Student: How does a binder grip a surface where greasy leucines sit beside charged arginines and glycine-rich loops offer mostly backbone? That is the problem at this site on an SRPBCC family protein.

The target sequence is: MSDPQVLVERRVAATPERVWQVLTDPEGAAGALRGVSGIEVLTPGPFGVGTRWRETRTSAWRSGGFGRSGGAGRGGKGGRGTTEEVYVTAYDPPHRFVAEADAPGVHYVAQFTVVPDLDDTAVLRVALTATATGGTSRLLARLFGHLGAGTAAAVQQDVADLAAAAERGAGRPG

The starting design, a 79-residue minibinder, is: MTEEELKEKGLKIVEEMREELEDRYDPLFMKHVKKMLDLEKNGGSEEEAEAVEKANLKVKKEFDALFQALFNMSEAILA

The predicted pose of the binder on its target:
């Protein structure tokens, strides 16, 4: 088991419950994430193991490693980006869940953790690992052995956006 | 113009810079992909494969540093 390739932690001026609510509402997250142009939840029922959604991003750099920017190539920010299906494989409310995604040649695993902090606030922690998948040529896999370009900053941006979304709704007394 | 409207405009400019950065670097990454595929097809040496891998890592580090700088700029705008 390798350590995460990206680890982002961010203090959030919102209750752990509010942060968890934001994280476990993919449709709501679509409006908060600057890099996401659309989210379509594919499964019925409450968020949990097996929840699956289709996520379209305006840039492919985080997901594909070799950056076919669907948005730029398909008419810009409002057009087609890179689309991936994301699915939940572990669910331990209200503390953590694991989401996974398959991109061409790469498998992603992201662990989301909400840690209660002082004064009824929270720390949002995201740990990401990317692994080259079978079917990739032997030599090409050497390029994928390095985390895709821009991924660390993209995760930081996503975490900042989710934190801001939680904070915008955080008028709630404790 | 309100402070919030100014922040929104600034974030949009940063987003446009990020897209331009991605567009400029995409061909460089694709060049390395094509080189690796050619080496595999034509039986390239380990030395040649290692050179492409190192060149790609250098370009990735450049891109990551610039992308990080754009993220930092967006955070400063929001502060």
């Amino acid at each position: 088991m390798s350590d995460p390739q990206v680890l982002v932690e961010r203090r959030v001026a919102a209750t752990p419950e509010r942060v968890w609510q934001v994280l476990t509402d993919p449709e709501g997250a679509a409006g908060a994430l600057r890099g996401v142009s659309g989210i379509e939840v594919l499964t019925p029922g409450p968020f949990g193991v097996g929840t699956r959604w289709r996520e379209t991003r305006t840039s492919a750099w985080r997901s594909g490693g070799f950056g076919r920017s669907g948005g730029a190539g398909r008419g810009g920010k409002g057009g087609r980006g890179t689309t991936e299906e994301v699915y939940v494989t572990a669910y331990d409310p209200p503390h953590r869940f694991v989401a996974e995604a398959d991109a061409p040649g790469v498998h992603y695993v992201a662990q989301f953790t909400v840690v209660p902090d002082l004064d009824d606030t929270a720390v949002l922690r995201v740990a990401l690992t990317a692994t080259a998948t079978g079917g990739t040529s032997r030599l090409l896999a050497r390029l994928f052995g390095h985390l895709g370009a821009g991924t660390a900053a993209a995760v930081q941006q996503d975490v900042a956006d989710l934190a801001a979304a939680a904070e915008r709704g955080a008028g709630r007394p404790g | 113009m309100t402070e919030e409207e100014l922040k929104e405009k600034g974030l949009k400019i940063v987003e446009e810079m990020r897209e331009e950065l991605e567009d400029r670097y995409d061909p460089l990454f694709m060049k390395h992909v094509k080189k690796m595929l050619d080496l595999e097809k034509n039986g390239g040496s380990e030395e040649e494969a290692e050179a492409v891998e190192k060149a790609n890592l250098k370009v990735k580090k450049e891109f990551d540093a610039l992308f990080q700088a754009l993220f930092n700029m967006s955070e400063a705008i929001l502060a």

Tutor: It begins with two helices that present both hydrophobic and polar side chains. Every structure and binding outcome here comes from computation, with nothing measured.

Student: I only have budget for mutants that improve binding. Does the one with binder mutations E22L, F29Y and A49Q qualify?

Tutor: It doesn't; predicted binding goes down. Originally, the first helix's Glu22 hydrogen-bonds to target Ser59 and its Phe29 lies against target Trp61 and Ala149, while the second helix's Ala49 meets target Leu139. The mutant cannot be placed reliably, so the cause is unclear.

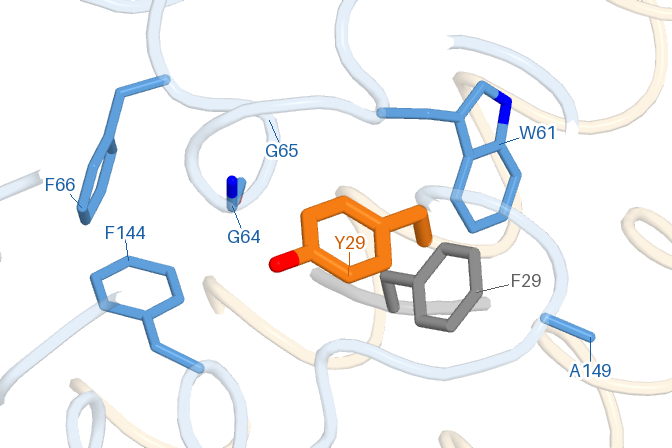
F29Y is shown near target Trp61, Phe144 and Ala149, with the old side chain gray, the new one orange and target residues blue. Dashes in these pictures mark polar contacts in a single prediction; some don't hold up in repeat predictions, and the text doesn't count them.

Student: Does binding survive R18Q and M36Y intact?

Tutor: Yes, it is predicted to stay about level, so the start remains the running best. Binder Gln18 hydrogen-bonds to target Gln157. Binder Tyr36 keeps methionine's contacts with target Leu139 and Leu143 and adds Arg142, but losses elsewhere may offset these gains.

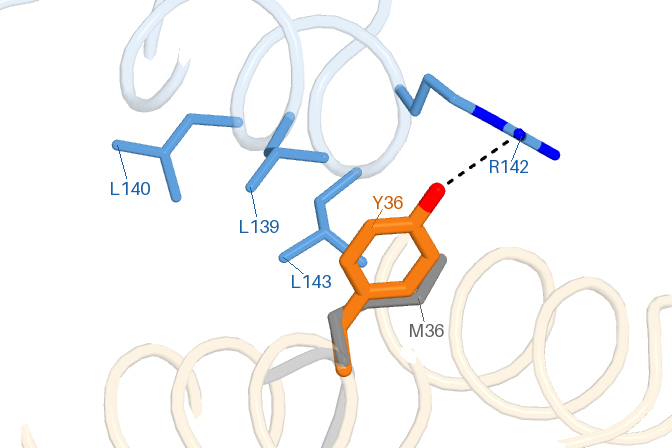
M36Y is shown with target Leu139, Arg142 and Leu143.

Student: What's the binding outcome of D23L, M36V and E40Q?

Tutor: A predicted reduction, with no dependable bound structure. Binder Asp23 has no steady partner to lose. Valine may fall short of the target leucines that methionine reaches, and glutamine may alter binder Glu40's hydrogen bond to target Ser137.

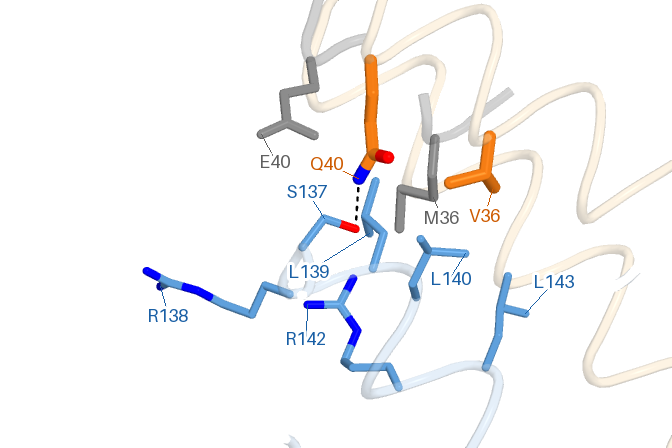
E40Q and M36V appear beside target Ser137, Leu139 and Leu143.

Student: Following D23E, E40R and E50Q, how does the binder compare with the running best?

Tutor: It is predicted to bind far worse, and its placement is uncertain. Swapping binder Glu40 for arginine and neutralizing Glu50 makes the surface near target Arg138 and Arg142 more positive, so repulsion is plausible.

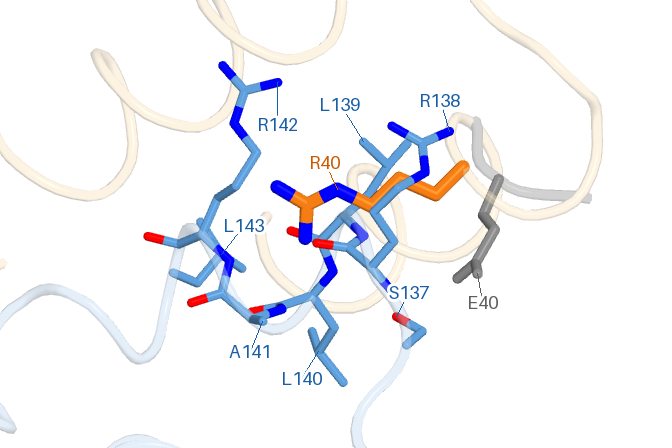
E40R is overlaid on the earlier pose, near target Ser137, Arg138 and Arg142.

Student: Do L37Y and D64Y undermine what the running best already does well?

Tutor: Yes, modelled binding weakens. Binder Tyr37 only grazes target Leu140, where leucine nestles. Binder Tyr64 reaches target Trp61 and Ser63 but gives up aspartate's hydrogen bond to the target Gly150 backbone. The new contacts apparently don't repay the losses.

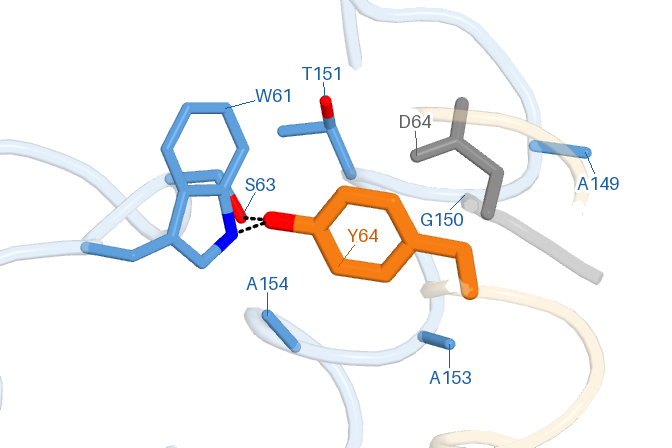
D64Y is shown among target Trp61, Ser63, Gly150 and Thr151.

Student: Would Y25K with F29L earn a place in my budget?

Tutor: It would; predicted binding rises sharply, and this becomes the running best. In the first helix, Tyr25 only brushes target Trp61, whereas Lys25 rests against target Ala149, perhaps through its long hydrocarbon stem. Binder Leu29 has no steady contact, but Lys60 gains a hydrogen bond to the target Leu143 backbone. Neither mutation can be credited alone.

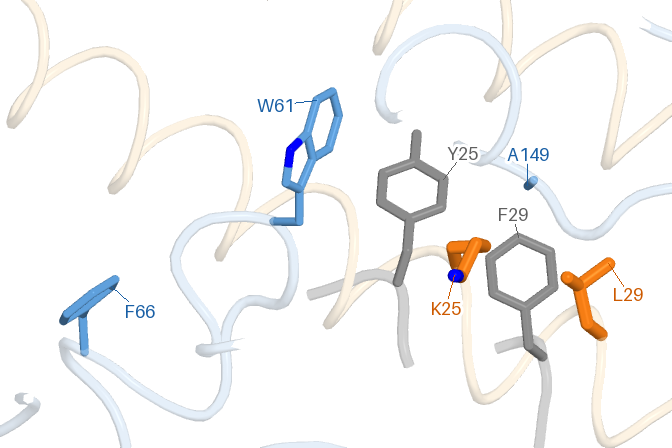
F29L and Y25K appear with target Trp61, Phe66 and Ala149.

Student: With those carried forward, does binding survive L39Y, E40G and Q68H?

Tutor: No, it is expected to weaken greatly, and no reliable complex emerges. Binder Leu39 is peripheral, but Glu40 and Gln68 hydrogen-bond to target Ser137 and Gln156, respectively. Both bonds are at risk, and glycine may also loosen the helix.

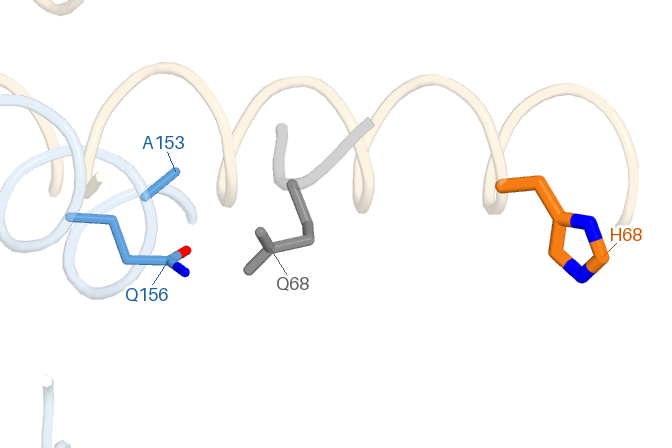
Q68H is overlaid on the earlier pose, beside target Ala153 and Gln156.

Student: What comes of E50A, F67Y and F71M?

Tutor: A large predicted reduction, with a shifted pose. Binder position 50 stays marginal. Further along the second helix, Tyr67 keeps target Gly150 but loses Ala149, and Met71 trades target Gln157 and Ala160 for Ala153. The phenylalanines probably fit this surface better.

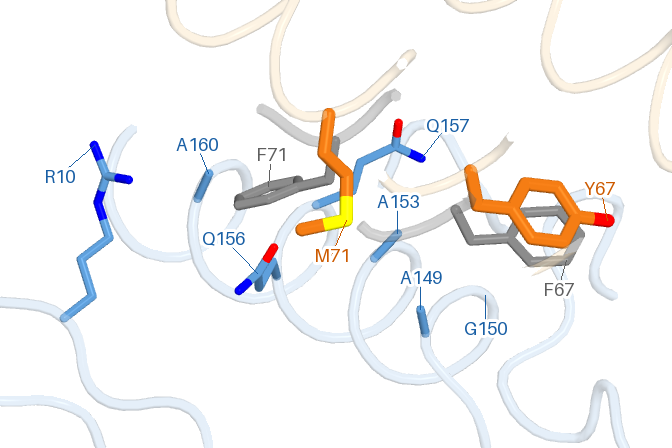
F71M and F67Y are shown with target Ala149, Gly150, Gln156 and Ala160.

Student: How does the mutant with E40D, N56R and F67Y compare with the running best?

Tutor: Its computed binding is far worse, with no trustworthy pose. Aspartate may be too short for target Ser137, arginine may crowd target Leu143 where asparagine fits, and tyrosine adds a hydroxyl that could lack a partner.

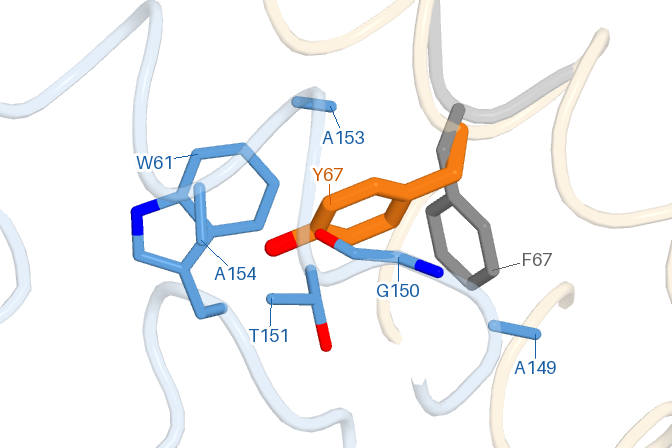
F67Y is overlaid on the earlier pose, near target Ala149, Gly150 and Ala153.

Student: Do F67Y and F71Q undermine the running best?

Tutor: Yes, severely, in the prediction. The binder shifts: its Tyr67 moves to target Ala153, and its Gln71 merely skims target Gln157. Hydrogen bonds to target Gly150 and Gln156 disappear too. Added polarity seems unwelcome here, though neither mutation is isolated.

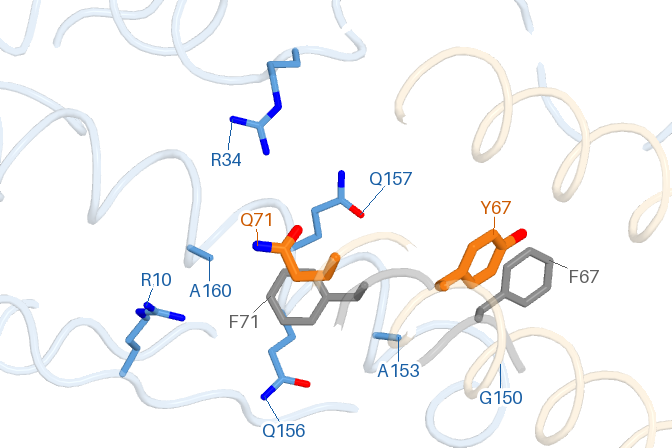
F71Q and F67Y appear with target Gly150, Ala153, Gln156 and Gln157.

Student: Does the combination E22K, L37Y and E53D qualify for my budget?

Tutor: It doesn't; predicted binding falls steeply. Binder Glu53 forms a salt bridge with target Arg142 and a hydrogen bond to target His146. Aspartate keeps the charge with less reach, but without a credible pose, the other mutations remain suspects too.

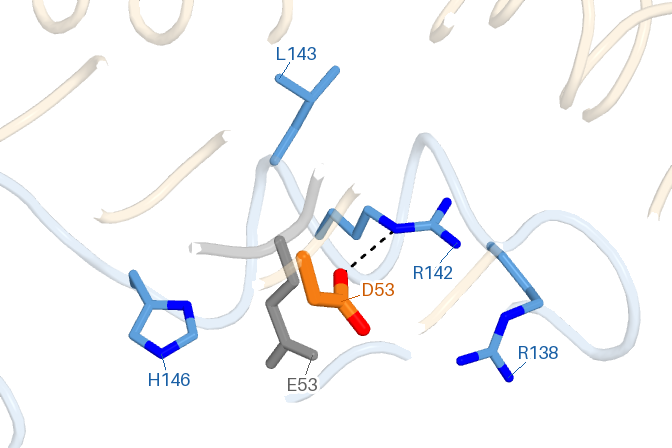
E53D is shown beside target Arg142 and His146.

Student: Does binding come through E46M, E53F and F71L intact?

Tutor: No, it is modelled as much weaker, with the placement unresolved. Binder Glu46 and Glu53 both pair with target Arg142, and hydrophobic replacements cannot supply those salt bridges. Leucine also offers less surface than binder Phe71.

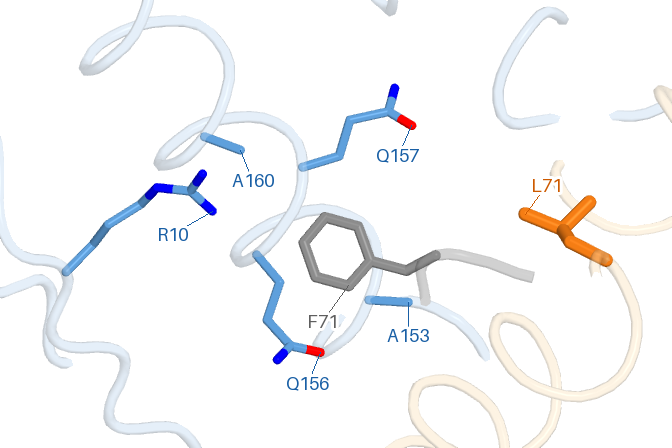
F71L is overlaid on the earlier pose, by target Gln156, Gln157 and Ala160.

Student: What's the outcome of E20D, M36H and F63M?

Tutor: A large drop in predicted binding, without a reliable pose. Binder Glu20 and Phe63 have little target contact, so one guess is that polar histidine suits target Leu139 and Leu143 poorly. Effects on the binder's fold are also possible.

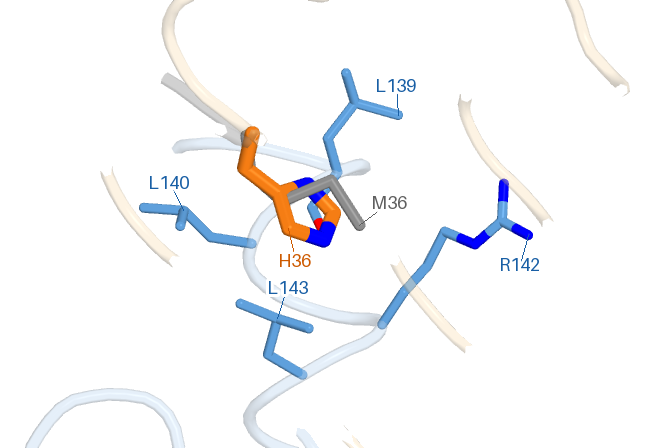
M36H is overlaid on the earlier pose, among target Leu139, Leu140 and Leu143.

Student: After R18N, L28H and H32N, where does the binder stand against the running best?

Tutor: Far behind in predicted binding. Binder Arg18 lies against target Ser59 and Trp61, while the binder's Leu28 and His32 hardly engage. The mutant has no convincing pose, so contacts can't say which change matters.

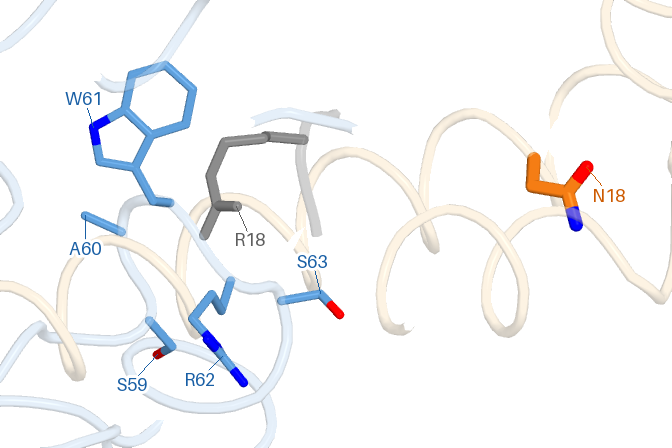
R18N is overlaid on the earlier pose, near target Ser59, Ala60 and Trp61.

Student: Does R18N with A49K undercut what already works?

Tutor: Yes, predicted binding suffers badly, and the pose is uncertain. Shortening binder Arg18 may cost its loop contacts, while lysine puts a positive charge near target Arg142.

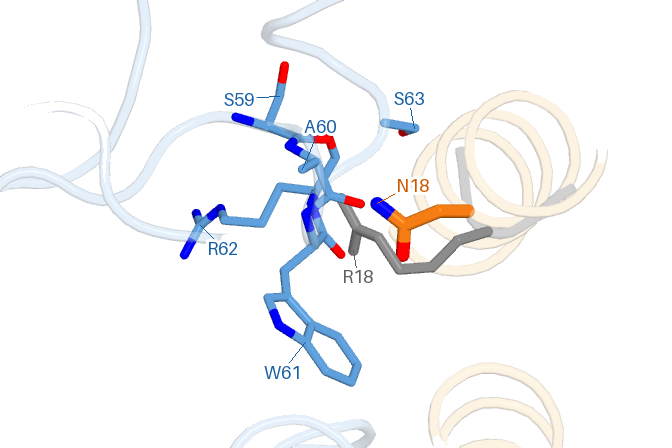
R18N is laid onto the earlier pose, alongside target Ser59 through Ser63.

Student: Is R18Q with A49K worth my budget?

Tutor: No; expected binding goes down. Binder Gln18 leaves target Ser59 and Trp61 for a hydrogen bond to Gln157, binder Lys49 scarcely meets target Arg142, and the bond to target His146 is lost. Both mutants containing A49K fall back, which casts suspicion on lysine without isolating it.

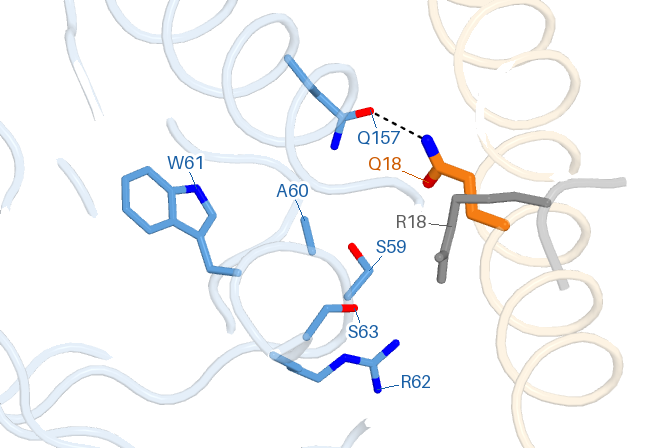
R18Q is shown with target Ser59, Trp61 and Gln157.

Student: Does binding hold up under N56F and N72L?

Tutor: No, it weakens greatly in the model. Binder Phe56 touches target Leu143 as asparagine does, and binder position 72 stays out of contact. However, backbone hydrogen bonds to target Leu143 and Gly150 vanish, as does binder Lys25's contact with target Ala149. The bulky ring may disturb how the helices sit.

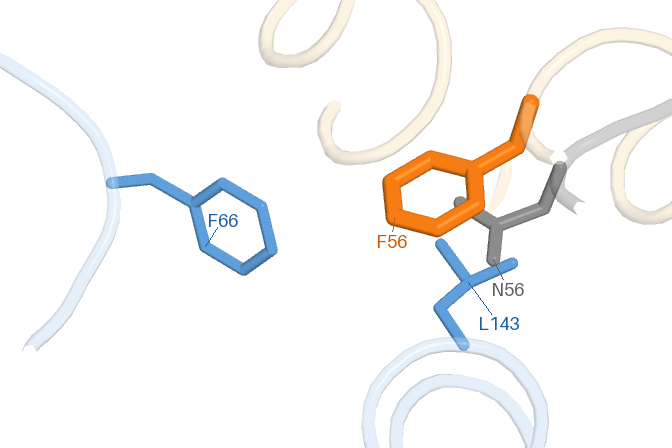
N56F appears beside target Phe66 and Leu143.

Student: What's the binding outcome of R18N, E22N and L29F?

Tutor: A predicted improvement, making this the running best. Binder Asn18 sits against target Ala60 and Trp61. Where Glu22 only grazes that loop, binder Asn22 hydrogen-bonds to target Ser63 and the Ala60 backbone, and through its own backbone to target Arg62. An amide both donates and accepts hydrogen bonds, which may suit the loop. The restored binder Phe29 now meets target Leu143 and Phe144. R18N also occurs in two much poorer mutants, so context seems to matter, and the credit belongs to the set.

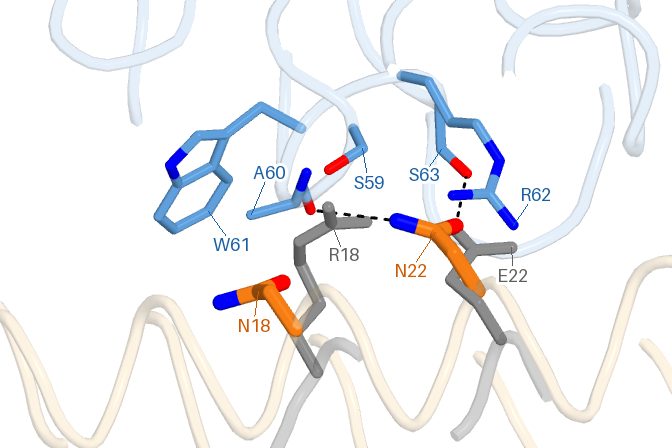
E22N and R18N are shown with target Ala60, Trp61, Arg62 and Ser63.

Student: Which design is best overall?

Tutor: That one, with a confidently modelled interface and far better predicted binding than the start. Its net mutations are R18N, E22N and Y25K.

Its sequence is: MTEEELKEKGLKIVEEMNEELNDRKDPLFMKHVKKMLDLEKNGGSEEEAEAVEKANLKVKKEFDALFQALFNMSEAILA

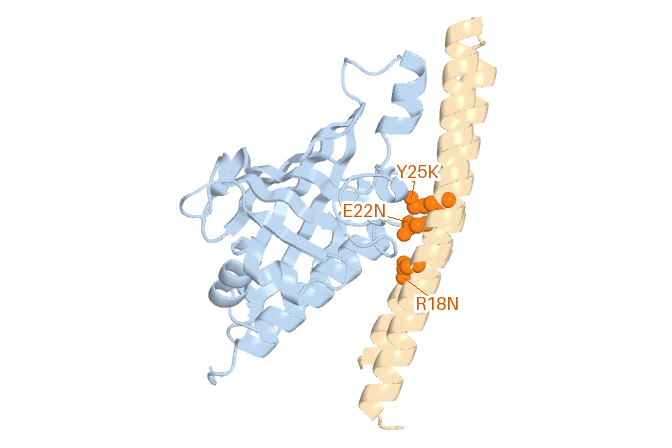
The whole final complex shows the target in pale blue and the binder in pale orange, with side chains that differ from the start as orange spheres.

Student: So what does this target want from a binder?

Tutor: The predictions favor a hydrophobic patch, the binder's Phe29, Val33, Met36 and Leu37, against target Leu139, Leu140, Leu143 and Phe144, with tyrosine apparently tolerated at binder position 36. They also favor binder Phe67 over target Ala149 and Gly150, and binder Phe71 over target Gln156, Gln157 and Ala160.

Around these, they favor matched polar partners. Binder Asn18 and Asn22 engage the loop around target Trp61, and binder Lys25 reaches target Ser63 and Ala149. Acids face the arginines: binder Asp23 and Asp26 for target Arg62, binder Glu46 and Glu53 for target Arg142, and binder Glu75 for target Arg10. Binder Glu40, Asp64 and Gln68 supply hydrogen bonds.

They lean against positive charge near target Arg142 and, on the binder, against replacing Glu40 or Glu53, adding bulk at 37 or 56, and exchanging Phe67 or Phe71. Since every mutant combines mutations, each of these preferences remains an inference.